Researcher: The target is ferredoxin from Actinomycetes: MAYVIGASCVDIMDRSCVEECPVDCIYEGERKLYINPAECIDCGACETACPEQAITVDRLAEATFRDDNRRFFEEPLPGRTTPLGTPGGAGGLGPVGVDTPLVNAR
The starting nanobody, numbered sequentially along its chain: QVQLVESGGGLVQAGGSLRLSCAASGFLDNILSTHWYRQAPGKEREWVAAILTEDGTTHYADSVKGRFTISRDNAKNTVYLQMNSLKPEDTAVYYCNVMQLIDSHRVPEYWGQGTQVTVSS

Modelled complex:
């Protein structure tokens, strides 16, 4: 796993990290952004770009938000029956528009 | 709130079948979907199957497609997972999960306690 977007992003979604990601692996929920751990290349540009300091390397991230970022892609989101998987780029997919159960409960 | 109770787990030889049940009780309005997950010791939780409440649409993880079937009995508020052609790698605790829409804003989820499935070779 690579980098994880945590709680400080919820209801802010600054998006500076999106502009800095060279592989376009940062996807938009309704209230929070999510990094696809299978697409991330561990460059760290997103971490330094986020003014809310919401992004950390996976080994230092809170376990609940590490699972939240994985879950966004690997498990079905509310109202959906299939996981997003590895779509291959956020720009091509567009905003997902829903969040994980963790973020929805906040 | 929703309470979920899984049942039907047990010990079975490879190639065998089991049928898991997930009985739901409590306030059951606006349940969007029901899911089965599984978790083997030392591994991350794995999504297995889903069924949408609205139209009964189903989907399966690749690892179980063609072998497992999720279904719902609306009269009993029970969702089933029929597991055929079981393999040792299907050994896990199986969990039922529902997602419910509350006040058009929040989607809390609920989990059962799980039921153990052990597939011997």
């Amino acid at each position: 796993m690579a980098y994880v977007i945590g709680a400080s992003c919820v209801d802010i979604m600054d998006r500076s990290c999106v502009e800095e990601c060279p592989v376009d692996c940062i996807y938009e929920g309704e209230r929070k952004l999510y990094i696809n751990p299978a697409e991330c290349i561990d460059c760290g540009a997103c971490e330094t770009a986020c003014p809310e300091q919401a992004i950390t390397v996976d080994r230092l991230a809170e376990a609940t938000f590490r699972d939240d970022n994985r879950r966004f892609f690997e498990e079905p989101l509310p109202g959906r029956t299939t996981p997003l998987g590895t779509p291959g780029g956020a720009g091509g997919l567009g905003p997902v528009g829903v969040d994980t159960p963790l973020v929805n409960a906040r | 709130q929703v309470q979920l109770v899984e049942s039907g787990g047990g010990l079975v030889q490879a190639g065998g079948s089991l049928r898991l049940s997930c009985a739901a009780s409590g306030f059951l309005d606006n349940i969007l979907s029901t899911h089965w997950y599984r978790q083997a010791p030392g591994k991350e939780r794995e999504w297995v199957a889903a069924i949408l409440t609205e139209d009964g649409t189903t989907h399966y993880a690749d690892s179980v497609k063609g072998r497992f079937t999720i279904s719902r009995d609306n009269a009993k508020n029970t969702v089933y997972l029929q597991m055929n052609s079981l393999k040792p790698e299907d050994t896990a605790v199986y969990y039922c999960n529902v997602m419910q829409l509350i006040d058009s804003h929040r989607v809390p989820e609920y989990w059962g306690q799980g039921t153990q499935v052990t597939v011997s070779s």

Modeller: All structures and changes in binding here are computed, and none is measured.

Researcher: What does L32Y do in the binder's CDR1?

Modeller: It comes out far behind in the prediction. Leucine only grazes the target's G79, and with tyrosine no reliable pose emerges. The large ring may not fit beside that loop. We keep the starting sequence as the working design.

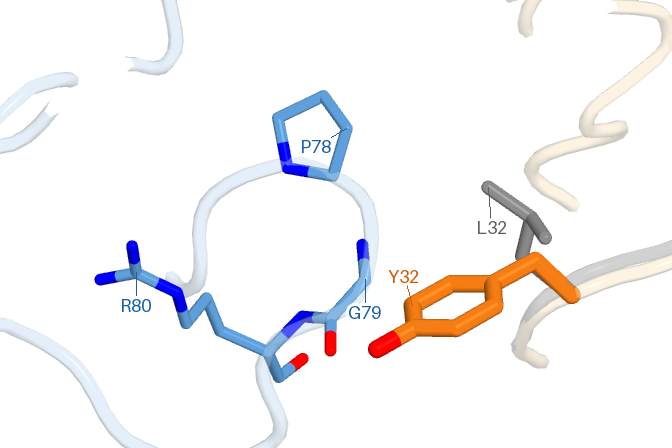
L32Y on the earlier pose near target P78, G79 and R80, with the old side chain gray, the new one orange and target residues blue. In every panel, a dashed line is a polar contact in that particular model; the text goes by what most predictions agree on, which may be fewer bonds.

Researcher: What about A50G/T57A, both in CDR2?

Modeller: Computed binding goes up, and this becomes the working design. A50 rests against the target's T81 and T57 brushes it, while neither replacement keeps a steady contact. Smaller side chains might let the target loop settle better, but the contacts don't explain the gain or show which substitution matters.

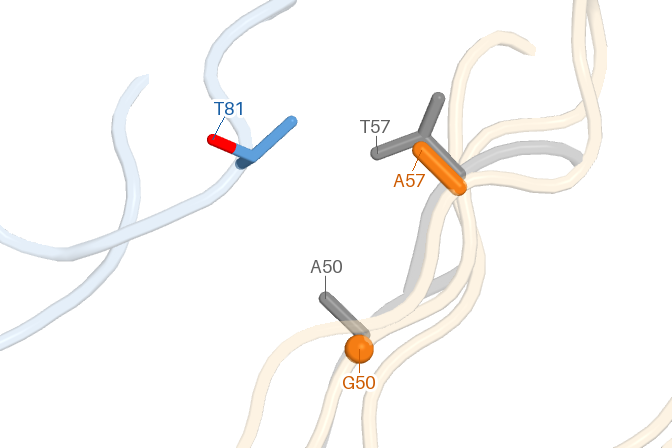
A50G/T57A beside target T81.

Researcher: How does L32N/V107F fare?

Modeller: It ranks about the same, so it isn't carried forward. In CDR3, phenylalanine lies against the target's P78 as valine does. N32 lightly touches target G79 and now R80, and the binder's E44 adds packing against target R70, without a clear net benefit.

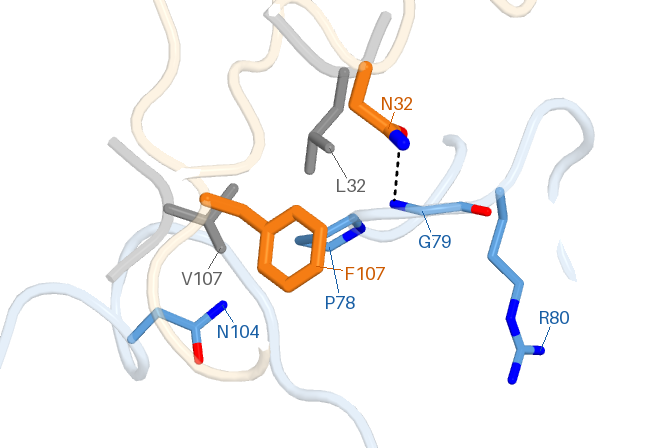
L32N/V107F with target P78, G79, R80 and N104.

Researcher: And E109D, in CDR3?

Modeller: It is predicted to destabilize the complex severely, and we keep glutamate. E109 forms a salt bridge with the target's R71 and leans on P101, whereas the variant has no dependable pose. Aspartate has the same charge but is one carbon shorter, which suggests that reach or geometry matters here.

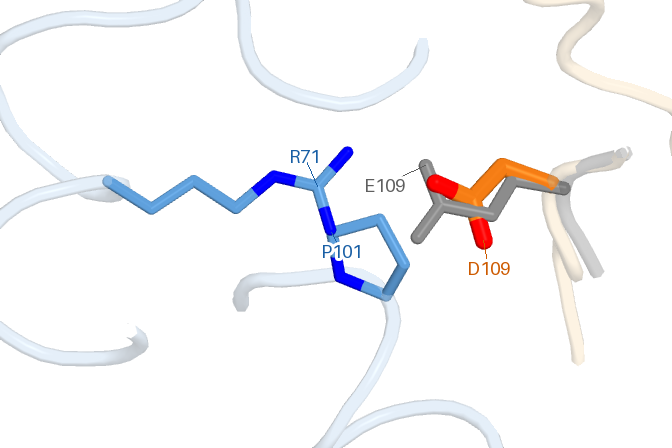
E109D overlaid on the earlier pose, near target R71 and P101.

Researcher: What happens with V107Y?

Modeller: Computed binding holds level, and valine stays. Tyrosine covers the same target residue, P78, while the binder's L32 settles against P78 and G79. Aromatic rings often pair well with proline, but valine seems to supply enough nonpolar surface already.

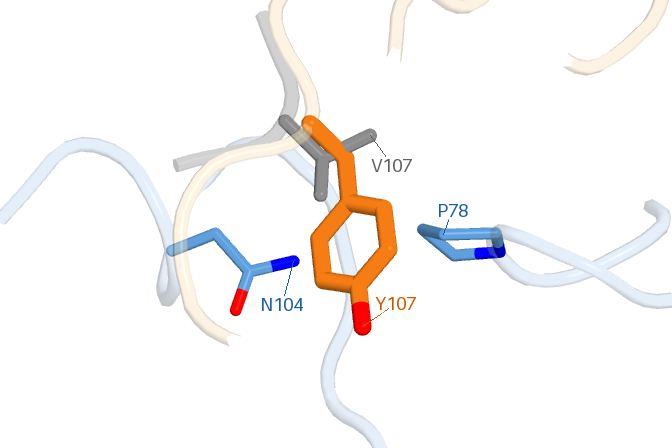
V107Y with target P78 and N104.

Researcher: What does H59D change in CDR2?

Modeller: The modelled interaction gets stronger, so D59 joins the working design. Histidine sits against the target's T81 and T82. Aspartate keeps that packing and adds a hydrogen bond to T82, while the binder's L52 gains contact with target R80. A short hydrogen-bond acceptor plausibly suits these threonines.

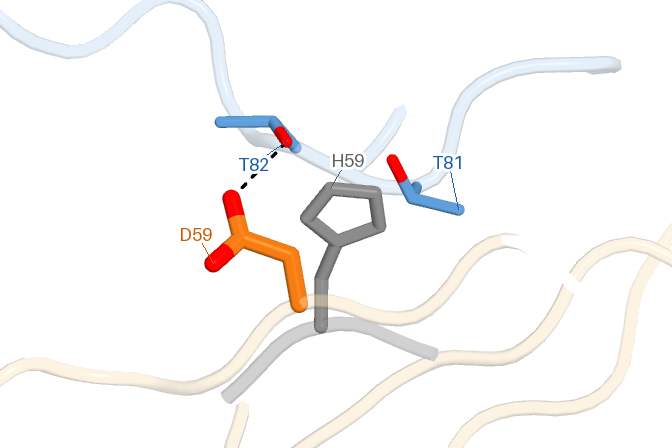
H59D beside target T81 and T82.

Researcher: How about S33K/I51V/V107R/E109D?

Modeller: That ranks far worse and is dropped, with no trustworthy pose to inspect. S33 in CDR1 and I51 in CDR2 have no steady target contact to lose, but V107 meets target P78 and E109 pairs with target R71. E109D is very costly alone in an earlier step, so it could be enough to explain this.

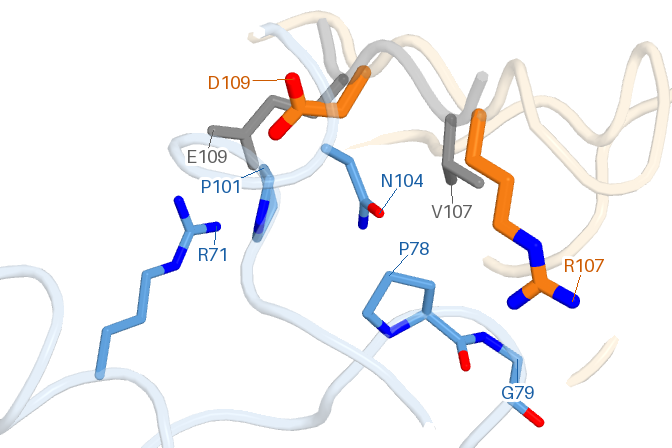
V107R/E109D overlaid on the earlier pose, with target R71, P78, G79, P101 and N104.

Researcher: What does tyrosine do at that position, in E109Y?

Modeller: Computed binding goes down sharply, so E109 stays. Tyrosine keeps the contact with target P101 and hydrogen-bonds to the backbone of P76, and the binder's M99 gains packing against P76 and L77. But the salt bridge to R71 is gone, and the new contacts apparently can't replace it.

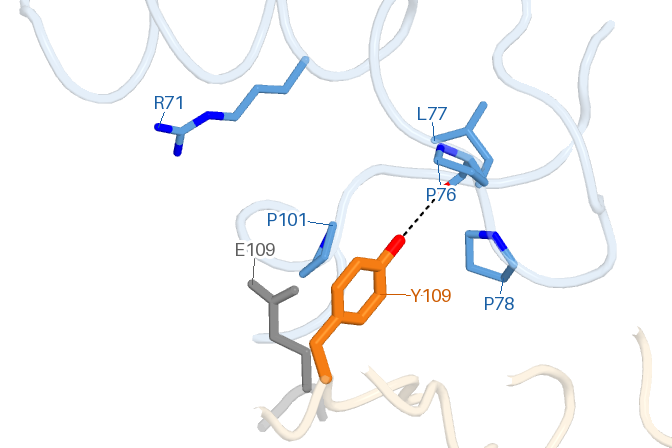
E109Y with target R71, P76, L77, P78 and P101.

Researcher: And L32N on its own?

Modeller: The prediction is essentially unchanged, and we keep leucine. Asparagine turns a glancing contact with target G79 into a hydrogen bond to its backbone. A bond at the rim may gain little because water can satisfy the same groups.

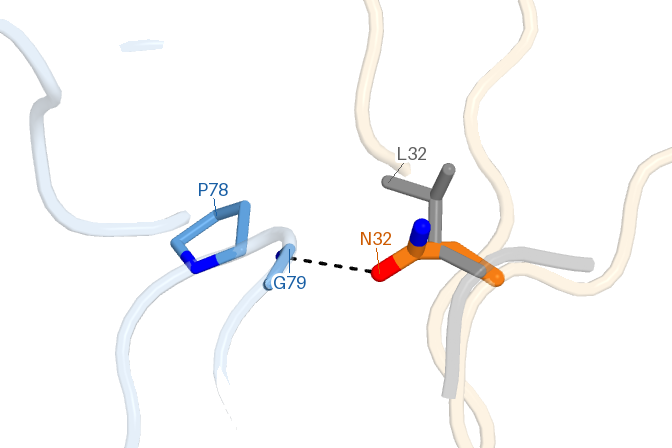
L32N near target P78 and G79.

Researcher: What comes of L32R/E109D?

Modeller: The modelled interaction gets much weaker, and neither is kept. Arginine lies more fully against target G79 than leucine does, and here D109 retains both the R71 salt bridge and the P101 contact. The contacts therefore don't explain the drop. E109D is a suspect from its earlier result, though L32R may contribute.

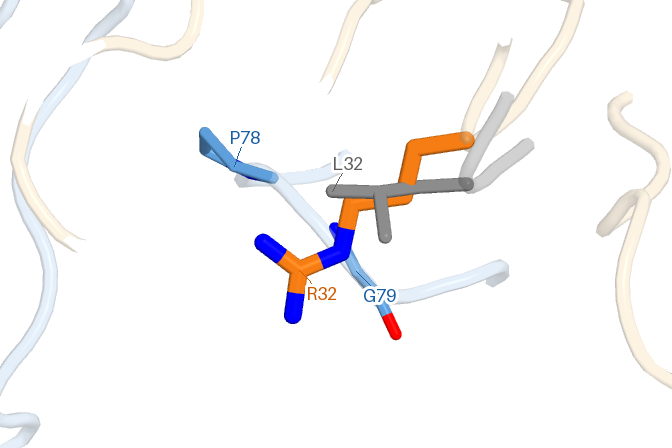
L32R near target P78 and G79.

Researcher: Take L52Q/N97Y/V107Y/E109R. Where does that land?

Modeller: Far behind in the prediction, without a credible pose, so the working design stands. L52 normally rests against target R80 and T81, and V107 against P78. In CDR3, N97 skims target R71 and E109 pairs with it. Arginine at 109 would face a like charge, a plausible cause that this combination can't isolate.

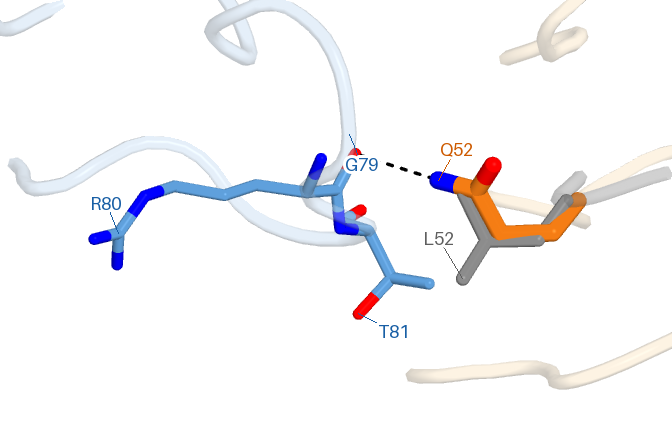
L52Q with target G79, R80 and T81.

Researcher: What about H35D, in CDR1?

Modeller: It is predicted to destabilize the complex greatly, and histidine stays. Its ring sits against the target's P76, while aspartate yields no convincing pose. A small charged group is probably a poor substitute for a flat surface against proline.

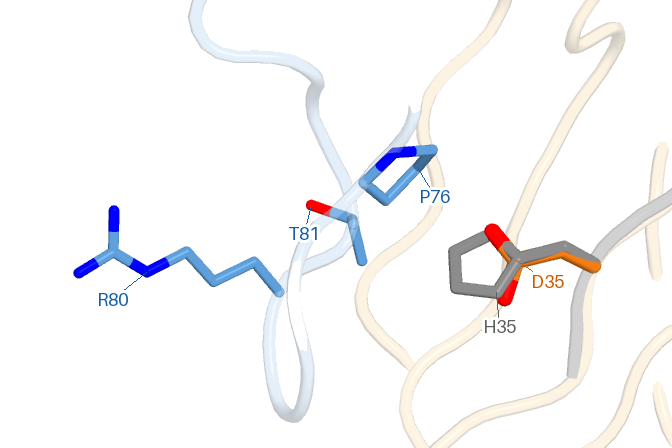
H35D overlaid on the earlier pose, near target P76, R80 and T81.

Researcher: How does D59E compare?

Modeller: It ranks worse, so we keep aspartate. Glutamate still touches the target's T81 and T82 but loses the hydrogen bond to T82. Since the charge is the same, the extra carbon likely puts the acceptor out of position.

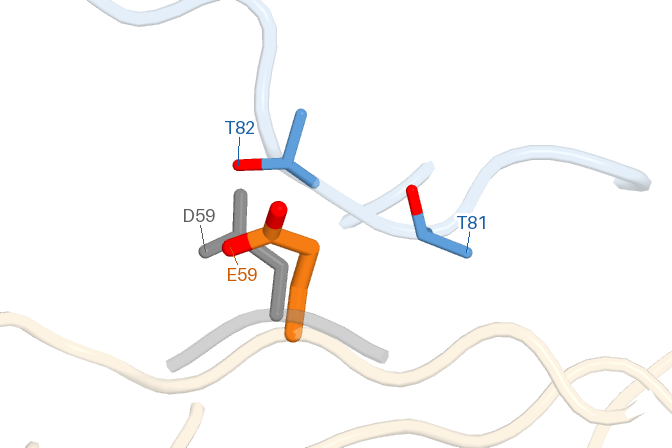
D59E beside target T81 and T82.

Researcher: And L52I/D59G?

Modeller: Computed binding goes down, and both are left out. The binder adopts a different pose. Position 52 moves from target R80 and T81 to target A105 and R106, and G59 only skims target N104 and A105. Glycine has no side chain to bond with T82, which may help unseat CDR2, though isoleucine's different branching could also matter.

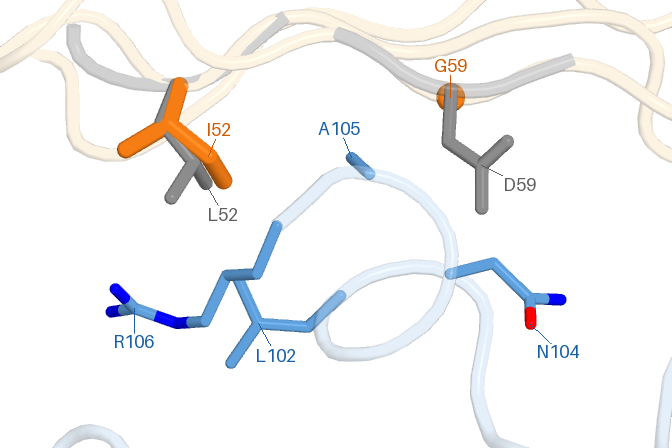
L52I/D59G with the old binder overlaid on the new pose, near target L102, N104, A105 and R106.

Researcher: What is the result of D59H/E109K?

Modeller: The pair comes out far behind in the prediction and is discarded. No pose is well supported. Histidine undoes the earlier favorable substitution beside target T82, and lysine puts a positive charge where glutamate pairs with target R71. Both could contribute.

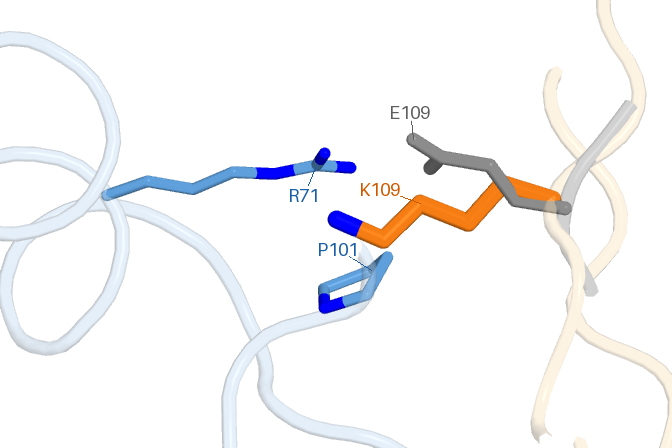
E109K overlaid on the earlier pose, near target R71 and P101.

Researcher: How about A57T/T58H/D59N/H105T?

Modeller: It is predicted to stabilize the complex and becomes the working design. N59 keeps the hydrogen bond to target T82 and adds one to the backbone of T81, while the binder's L52 extends its contact to G79. Positions 57 and 58 brush T81 before and after, and in CDR3, H105T gives up a faint contact with target N104. Asparagine is about the size of aspartate but can donate as well as accept hydrogen bonds. That may explain the gain, though this step doesn't separate the substitutions.

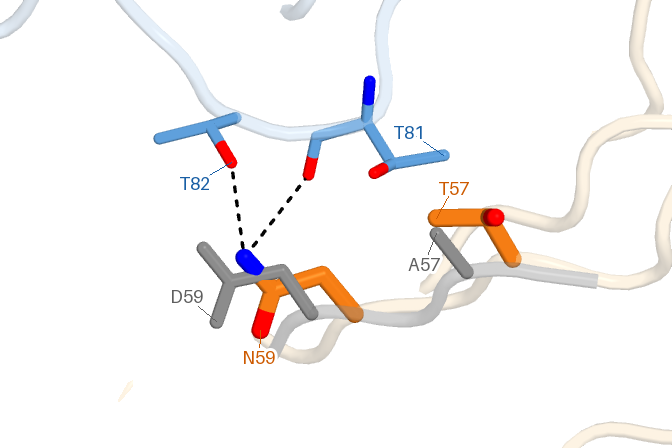
A57T/D59N beside target T81 and T82.

Researcher: What does V107H do?

Modeller: The modelled interaction gets far weaker, so valine stays. The pose shifts, leaving histidine away from target P78 and only grazing R70 and R71, and the binder's E44 loses its salt bridge to R70. Phenylalanine and tyrosine are tolerated in earlier steps, so histidine's more polar ring is a likelier cause than its size.

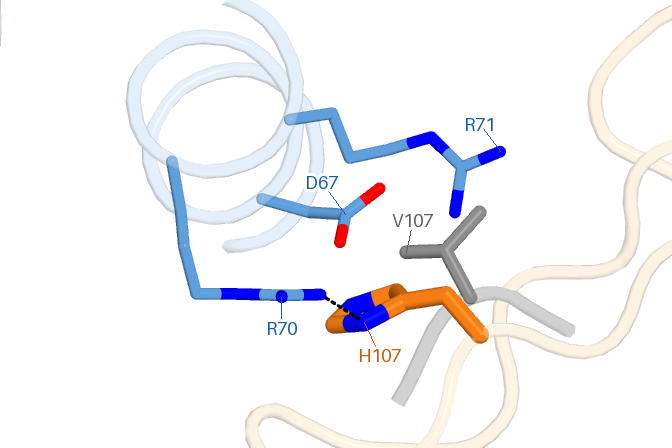
V107H with the old binder overlaid on the new pose, near target D67, R70 and R71.

Researcher: And L52Y/T57N/N59L/R106Q?

Modeller: It ranks much worse, has no reliable pose and is set aside. The binder's R106, in CDR3, has no steady target contact, and T57 has only a slight one with T81. Leucine at 59 cannot make asparagine's side-chain hydrogen bonds, and tyrosine may crowd target G79, R80 and T81, where L52 fits. The individual effects remain unknown.

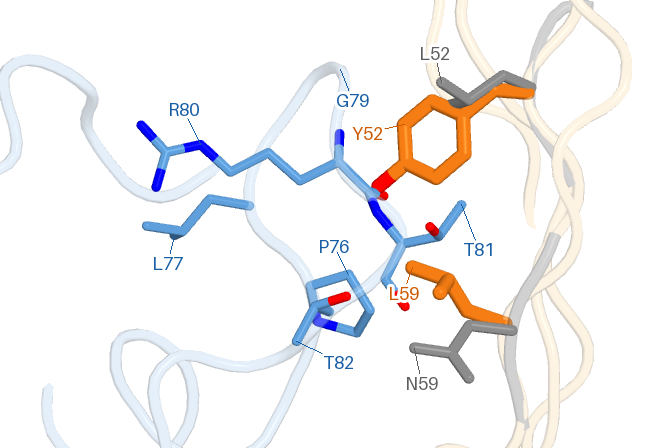
L52Y/N59L overlaid on the earlier pose, with target P76, L77, G79, R80, T81 and T82.

Researcher: Which design comes out best overall?

Modeller: The one carrying A50G/T58H/H59N/H105T relative to the start, with position 57 back to threonine. It ranks far better than the starting nanobody, and its predicted interface is moderately confident.

Its sequence is: QVQLVESGGGLVQAGGSLRLSCAASGFLDNILSTHWYRQAPGKEREWVAGILTEDGTHNYADSVKGRFTISRDNAKNTVYLQMNSLKPEDTAVYYCNVMQLIDSTRVPEYWGQGTQVTVSS

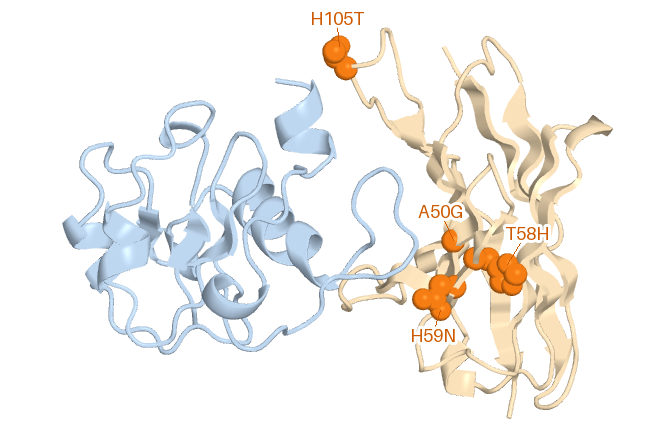
The whole final complex, with the target pale blue, the binder pale orange and the side chains that differ from the start as orange spheres.

Researcher: What does this target want from a binder?

Modeller: The predictions favor charge pairing around the target's helix and a close fit along the loop that follows it. Binder E109 pairs with target R71 and rests on P101, and every variant replacing it fares far worse. In the framework, binder E44 pairs with target R70, and R45 with D67 and E75, despite lying near R70 and R71. Binder Y37 contacts target E75, and W47 covers P76, T81 and P83. These framework roles come from the structures alone, since no step varies them.

Along the loop, the predictions favor keeping the ring of binder H35 against target P76, with nonpolar M99 and V107 against P78. Phenylalanine and tyrosine are tolerated at 107 without clear gain. Binder L52 fits against target G79 through T81, and position 59 does best with a short polar side chain, aspartate or asparagine, that hydrogen-bonds to T82.

The changes to avoid, on these predictions, are shortening E109 or removing its negative charge, lengthening the side chain at 59, and placing tyrosine at 32, aspartate at 35 or histidine at 107.